Scientist: What surface does this binder cover?

Colleague: A patch of helices and loops on a phage tail protein from Oceanobacillus, with nonpolar and aromatic side chains bordered by charged ones. The structures and binding outcomes here are all computer predictions, not measurements.

Scientist: The target sequence, possibly a single domain, is: MKITLYKPQKVDGENKRKESIYKIPFVSARHHRKLLEYEQTIDYTEMTLEDTDELVGFVCDVFGNQFTIDEFYDGVPSHELVSVIGDVFFYVRTGKDPKEVKEEGNEEGKS

The starting 92-residue minibinder is: HENLSEEEKKERIRELLKRISILHFSIGLLSEKARYILYELDEEIDELDGDDEEKKEEIEEKIEEVKEIFEEIKNELMSKIAEAKEELEELQ

Structure prediction before any mutation:
């Protein structure tokens, strides 16, 4: 499974974004166990900022720390933040990229 | 908010923006969980030989129940976002 981060860089005095593509190298049983632990210890209806940073840190770990939490937050389009994290969690649970499995139509109400 | 200093208003605005971001994050994680549960239920249907219509209907009913439950939770969180956005407008 791959993601694209749009990292800020200046080119000829203009503020532009460079695309960086990252692939999940290997999902371990430790990653899967950690996701199960989060489901028991984090209340998704009463999250804190620390909880969100913890889960983003997990996403970085799944990608083998090829990017930092800050690089992830700065590089992911704001309207894709939630879907990217959800896609990573689905991949950790199933070993399948959610964009490659059958979906029940489109969008926010399901994903 | 009328009795807040300019600095207190700025701090409350930052707090409300954080809350809105966290609530959107929460909705996304709950939606992912729903997607996973629904994926597993669809796999159960696909594993049926197609001659157990009663079991298929039972699984389809669970699918609709899961959708209803997560939609209700999503709507509750969206209501909290709307409240935070309303207060944010009053401060700006």
């Amino acid at each position: 499974m791959k993601i694209t981060l749009y990292k800020p860089q200046k080119v000829d005095g203009e503020n532009k974004r460079k695309e960086s593509i990252y692939k999940i190298p290997f999902v371990s049983a430790r990653h899967h166990r950690k996701l199960l632990e989060y489901e028991q210890t984090i209340d998704y209806t009463e999250m804190t900022l620390e909880d969100t940073d913890e889960l983003v840190g997990f996403v970085c770990d799944v990608f083998g720390n090829q990017f930092t939490i800050d690089e992830f937050y700065d590089g992911v389009p704001s309207h894709e933040l939630v879907s990217v994290i959800g896609d990573v969690f689905f991949y950790v649970r199933t070993g399948k990229d959610p964009k490659e499995v059958k979906e029940e139509g489109n969008e926010e109400g399901k994903s | 908010h009328e009795n807040l200093s300019e600095e207190e208003k700025k701090e409350r605005i930052r707090e409300l923006l954080k809350r809105i971001s966290i609530l959107h994050f929460s909705i996304g994680l709950l939606s992912e969980k729903a997607r996973y549960i629904l994926y597993e239920l669809d796999e159960e249907i696909d594993e049926l030989d197609g001659d157990d219509e009663e079991k298929k209907e039972e699984i389809e009913e669970k699918i609709e129940e899961v959708k209803e439950i997560f939609e209700e939770i999503k709507n509750e969180l969206m209501s909290k976002i709307a409240e935070a956005k309303e207060e944010l407008e009053e401060l700006q």

What happens with the binder substitutions L30->A and D46->K?

Colleague: Predicted affinity decreases. Both sit on binder helix 1, where L30 rests against target Y44 and D46 has no lasting partner. The mutant cannot be placed reliably. Alanine may cover the tyrosine ring too poorly, though the charge reversal could also matter.

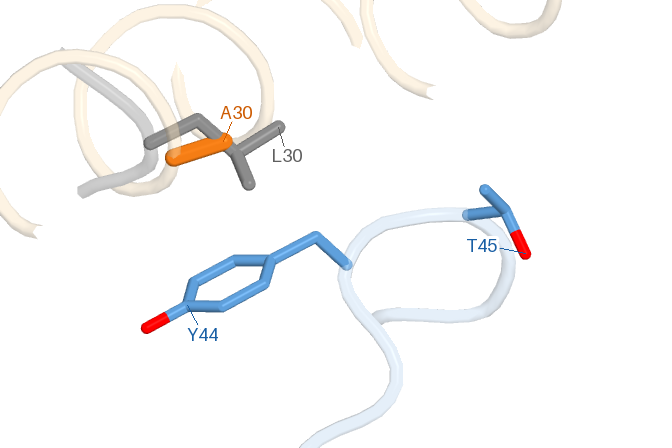
L30->A near target Y44 and T45, with the old side chain gray, the new one orange and target residues blue. Throughout, dashed lines are the polar contacts of just the one model drawn; some don't hold up in repeat predictions, and the text doesn't count them.

Scientist: And R35->Q with Y36->D?

Colleague: That mutant comes out far behind in the prediction. Binder R35 forms a salt bridge with target D87 and touches F90 and P98, while binder Y36 lies against target F90, R93 and T94. No dependable binding arrangement emerges, plausibly because a charge pair and aromatic packing disappear together.

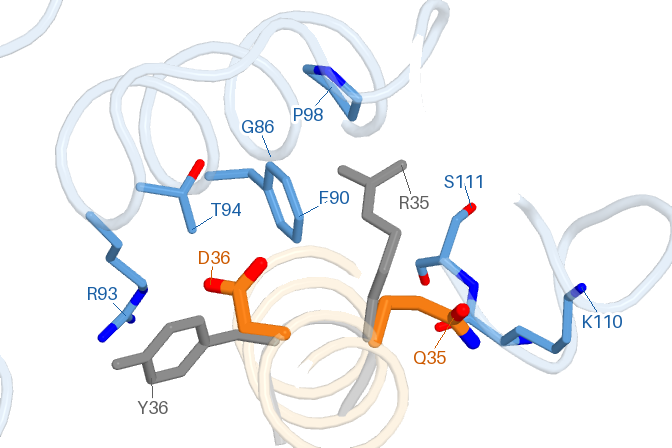
R35->Q and Y36->D, overlaid on the earlier pose, near target F90, R93, T94 and P98.

Scientist: What about R35->A alone?

Colleague: It is predicted to diminish binding, and its placement is uncertain. Alanine cannot pair with target D87 and offers little packing surface, so the starting design appears to rely on this arginine.

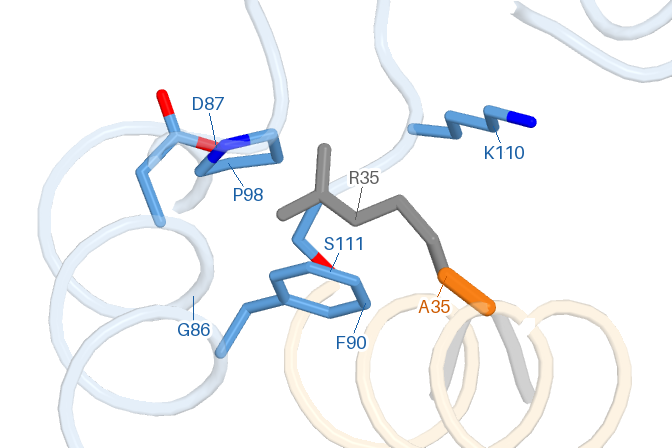
R35->A near target D87, F90 and P98.

Scientist: How does I27->F fare?

Colleague: Predicted affinity falls sharply. Binder I27, on helix 1, makes no consistent target contact, and the mutant has no trustworthy pose, so contacts don't explain this. A bulky ring might disturb the binder's own packing.

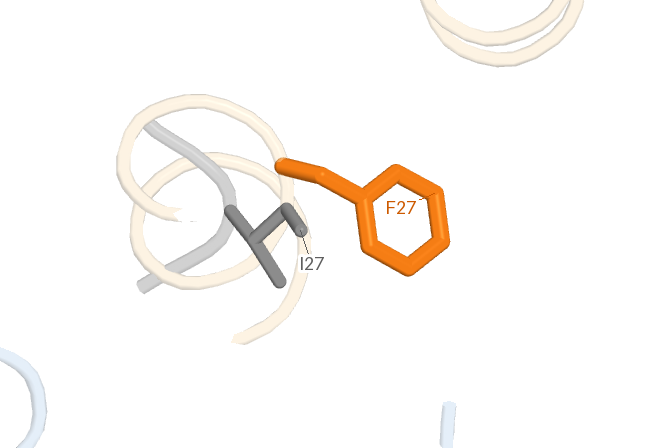
I27->F, with no target residue close enough to draw.

Scientist: And A34->I with K67->F?

Colleague: The prediction is essentially level, so the starting design remains the incumbent, our best so far. Neither position, on helices 1 and 2 respectively, engages the target steadily before or after. Elsewhere, binder F25 gains target L81, while binder L29 and R35 lose target F89 and F90 respectively.

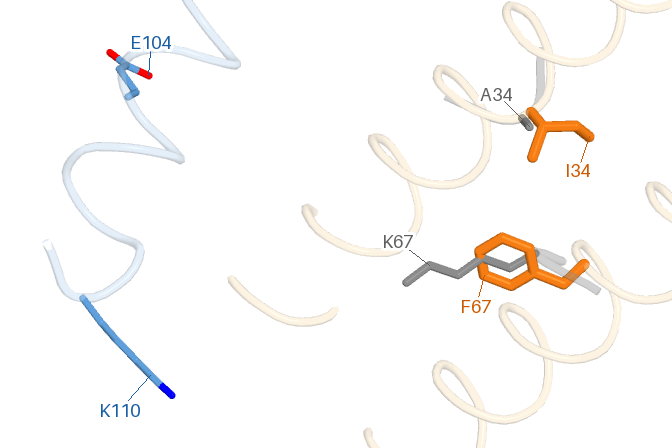
A34->I and K67->F, with target E104 and K110.

Scientist: What do F25->L and Y36->V do?

Colleague: They are predicted to weaken binding. Binder F25 nestles among target M47, T52, L55, V56 and I85, a largely hydrophobic pocket, and binder Y36 covers the area around target F90. Smaller side chains may leave gaps, but the mutant's position is unresolved and neither substitution is isolated.

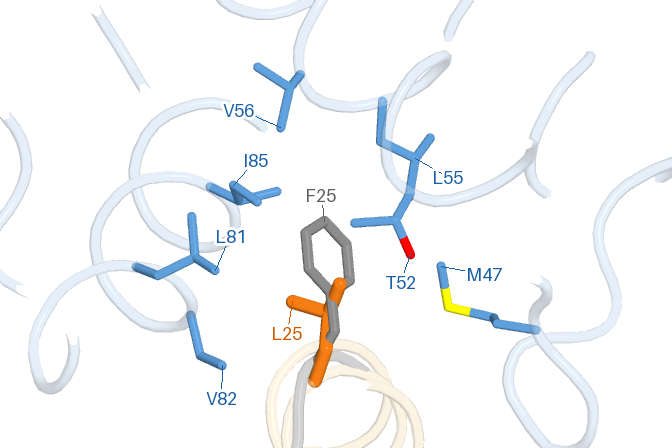
F25->L among target M47, T52, L55, V56 and I85.

Scientist: Suppose we take L30->G with L38->H?

Colleague: The prediction puts it far behind the incumbent, with no reliable docking. Glycine removes the side chain touching target Y44 and tends to destabilize helices. Binder L38 has no regular target partner, but a polar histidine there might unsettle the fold. Either could contribute.

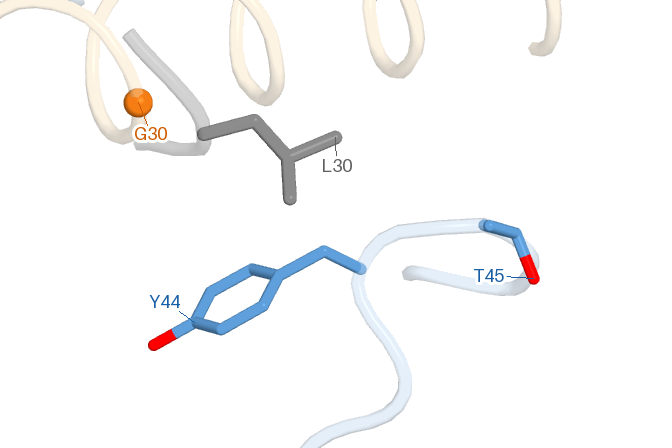
L30->G beside target Y44 and T45.

Scientist: What about R35->K?

Colleague: Predicted affinity decreases, and the binding geometry becomes uncertain. Lysine keeps the positive charge, which suggests that arginine's reach or flat, hydrogen-bonding tip matters near target D87 and F90 in this design.

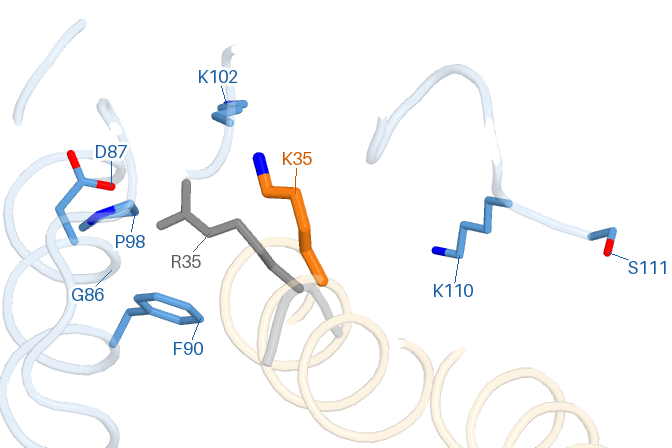
R35->K near target D87, F90 and P98.

Scientist: And G28->F with Y39->E?

Colleague: Binding is predicted to diminish greatly. Binder G28 just grazes target V82, so a ring may not fit there. Binder Y39 leans on target F90 and T94 and hydrogen-bonds to K96, and glutamate would probably replace that packing poorly. Without a credible mutant pose, both explanations remain guesses.

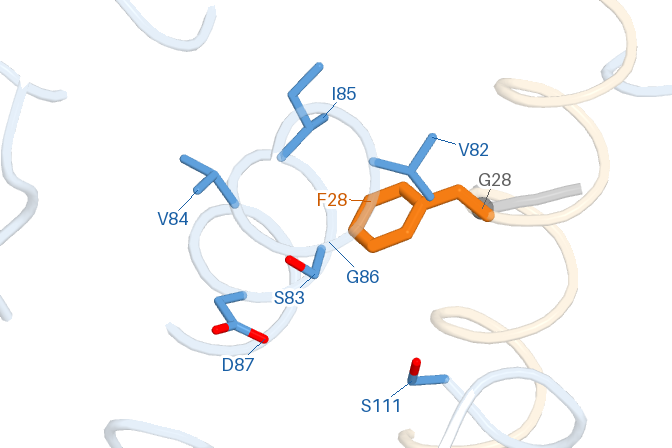
G28->F, overlaid on the earlier pose, near target V82, S83, I85 and G86.

Scientist: How about K18->L with D42->N?

Colleague: Predicted affinity holds about steady, and neither is kept. Binder K18 brushes target L49, whereas leucine finds no lasting contact. Binder D42 has no steady partner, and asparagine only skims target G105. Both positions seem peripheral here.

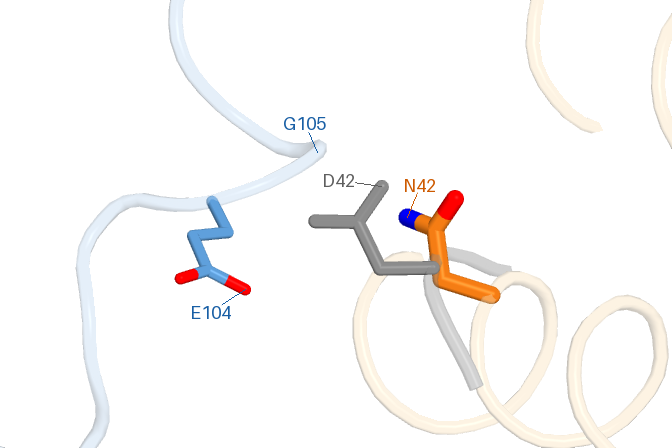
D42->N near target E104 and G105.

Scientist: What comes of Y36->T with V66->A?

Colleague: This mutant comes out ahead in the prediction and becomes the incumbent. Threonine retains tyrosine's contacts with target F90 and R93 but loses T94. Position 66, on binder helix 2, has no steady target contact either way. The binder shifts: its F25 gains target L81, its K33 meets target Y44, its L29 trades target F89 for I85, and its R35 leaves target F90. The smaller threonine may permit this reseating, but alanine could also act through the fold.

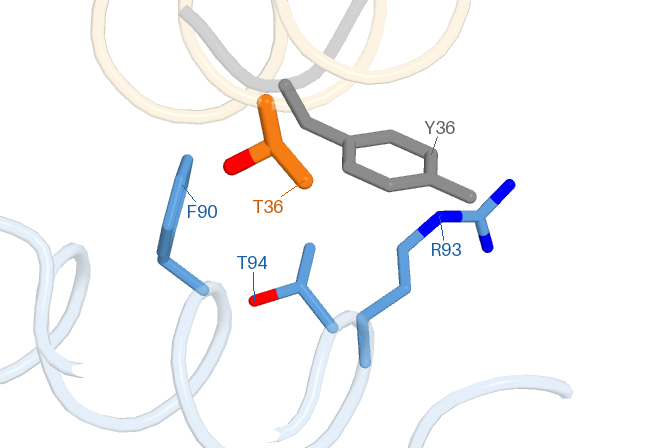
Y36->T beside target F90, R93 and T94.

Scientist: On that background, what does E89->A do?

Colleague: It ties in the prediction and is not carried forward. Neither side chain at this helix 2 position holds onto the target. Binder E40 stops touching target R93, apparently at little cost.

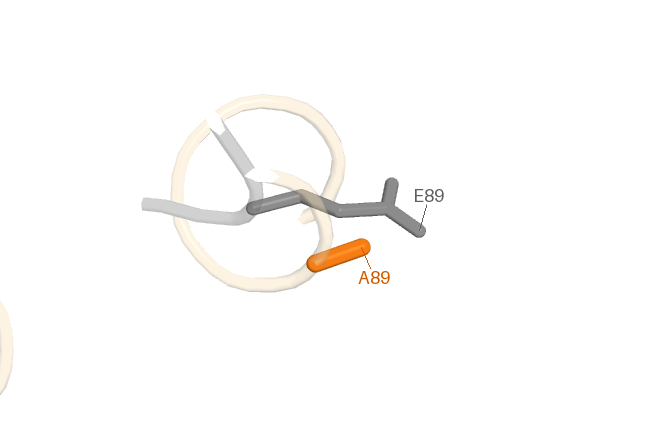
E89->A, with no target residue close enough to draw.

Scientist: And I37->D?

Colleague: It is predicted to boost binding, and joins the incumbent. Isoleucine at this helix 1 position has no stable target contact, whereas aspartate forms a salt bridge with target R93. That pairing seems to outweigh the costs: binder K33 now sits near the like-charged target R93, binder E40 loses its packing there, and binder E43 loses its bridge to target K96.

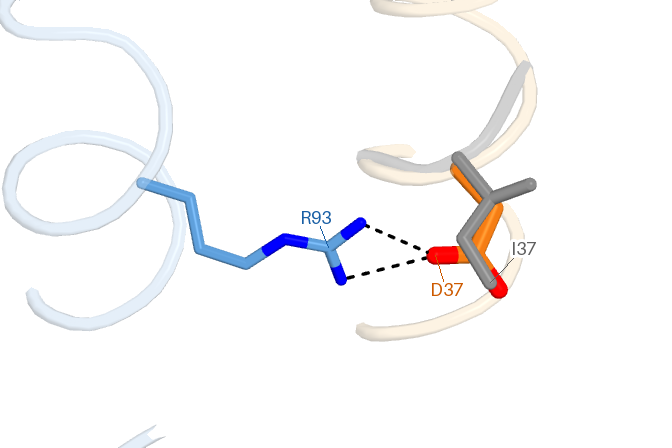
I37->D beside target R93.

Scientist: What if we make D37->W?

Colleague: Predicted affinity drops, so aspartate stays. Tryptophan loses the bridge and finds no steady replacement contact. Binder K33 is no longer close to target R93, yet that relief seems insufficient, which supports the value of the charge pair.

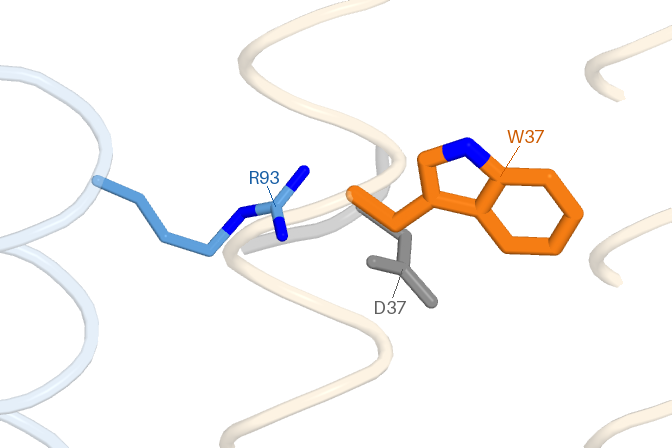
D37->W beside target R93.

Scientist: How does R35->A fare in the present incumbent?

Colleague: Predicted affinity increases, and the substitution is kept. Alanine gives up the bridge to target D87 and has no persistent contact itself. However, binder L29 returns from target I85 to F89, binder E40 meets target T94, and binder E43 regains target K96. The same substitution loses in the starting design. Perhaps, with the binder reseated and its D37 anchoring it, arginine is dispensable and its removal lets other contacts settle.

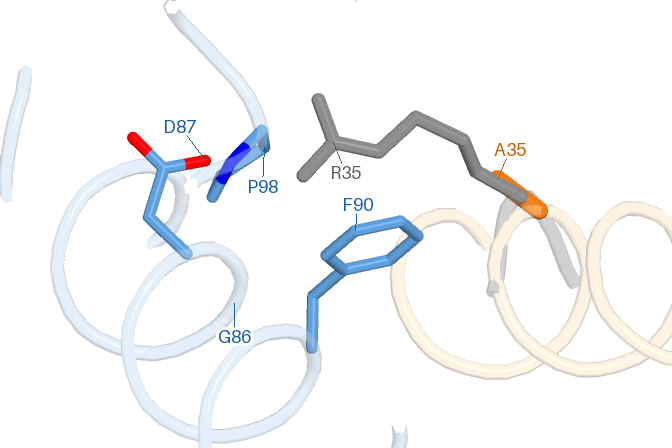
R35->A near target G86, D87, F90 and P98.

Scientist: And F25->W with T36->W?

Colleague: That pair lands far behind in the prediction. Binder F25 fits among target M47, T52, L81, V82 and I85, and binder T36 against target F90 and R93. Tryptophan may overcrowd either site, but no convincing pose shows which.

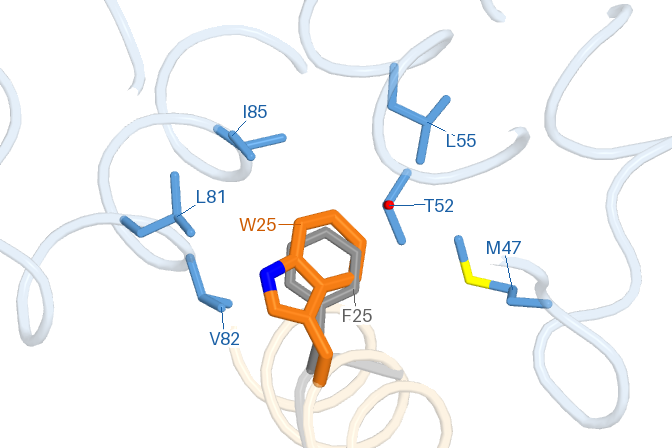
F25->W among target M47, T52, L81, V82 and I85.

Scientist: Which design is best overall?

Colleague: The one carrying R35->A, Y36->T, I37->D and V66->A, which is predicted to bind far better than the start, with a confidently modelled interface. Its sequence is: HENLSEEEKKERIRELLKRISILHFSIGLLSEKAATDLYELDEEIDELDGDDEEKKEEIEEKIEEAKEIFEEIKNELMSKIAEAKEELEELQ

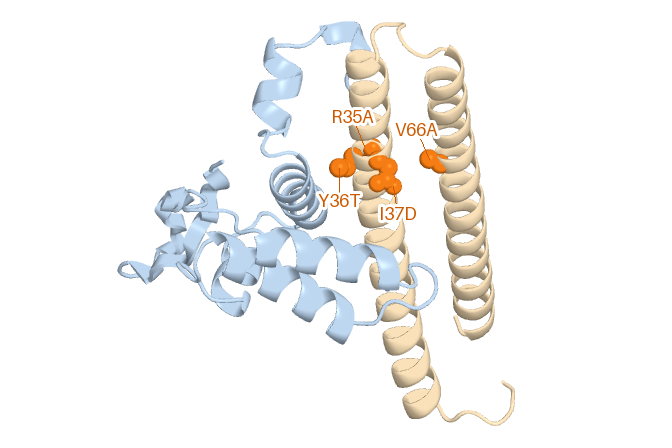
The final complex, with the target pale blue, the binder pale orange and side chains that differ from the start as orange spheres.

Scientist: So what does this target want from a binder?

Colleague: The predictions favor a helix with a hydrophobic stretch followed by an acidic one. Binder I22, F25, L29 and L30 cover target Y44, M47, L49, I85 and F89, with phenylalanine apparently suiting the pocket, while binder S26 hydrogen-bonds to the backbone of target Y44. Further along the binder, compact T36 and aromatic Y39 meet target F90. Binder D37 and E40 pair with target R93, and binder E43 with target K96. From helix 2, binder E76 and L77 touch target T45, and binder K80 pairs with target E46.

They argue against phenylalanine at binder position 27 and tryptophan at 37. Less certainly, since the substitutions come paired, they disfavor resizing 25, shrinking 30, bulk at 28, tryptophan at 36 and losing the ring at 39. Position 35 depends on context: arginine is favored in the starting design, and alanine once the binder has shifted and gained its aspartate bridge to target R93.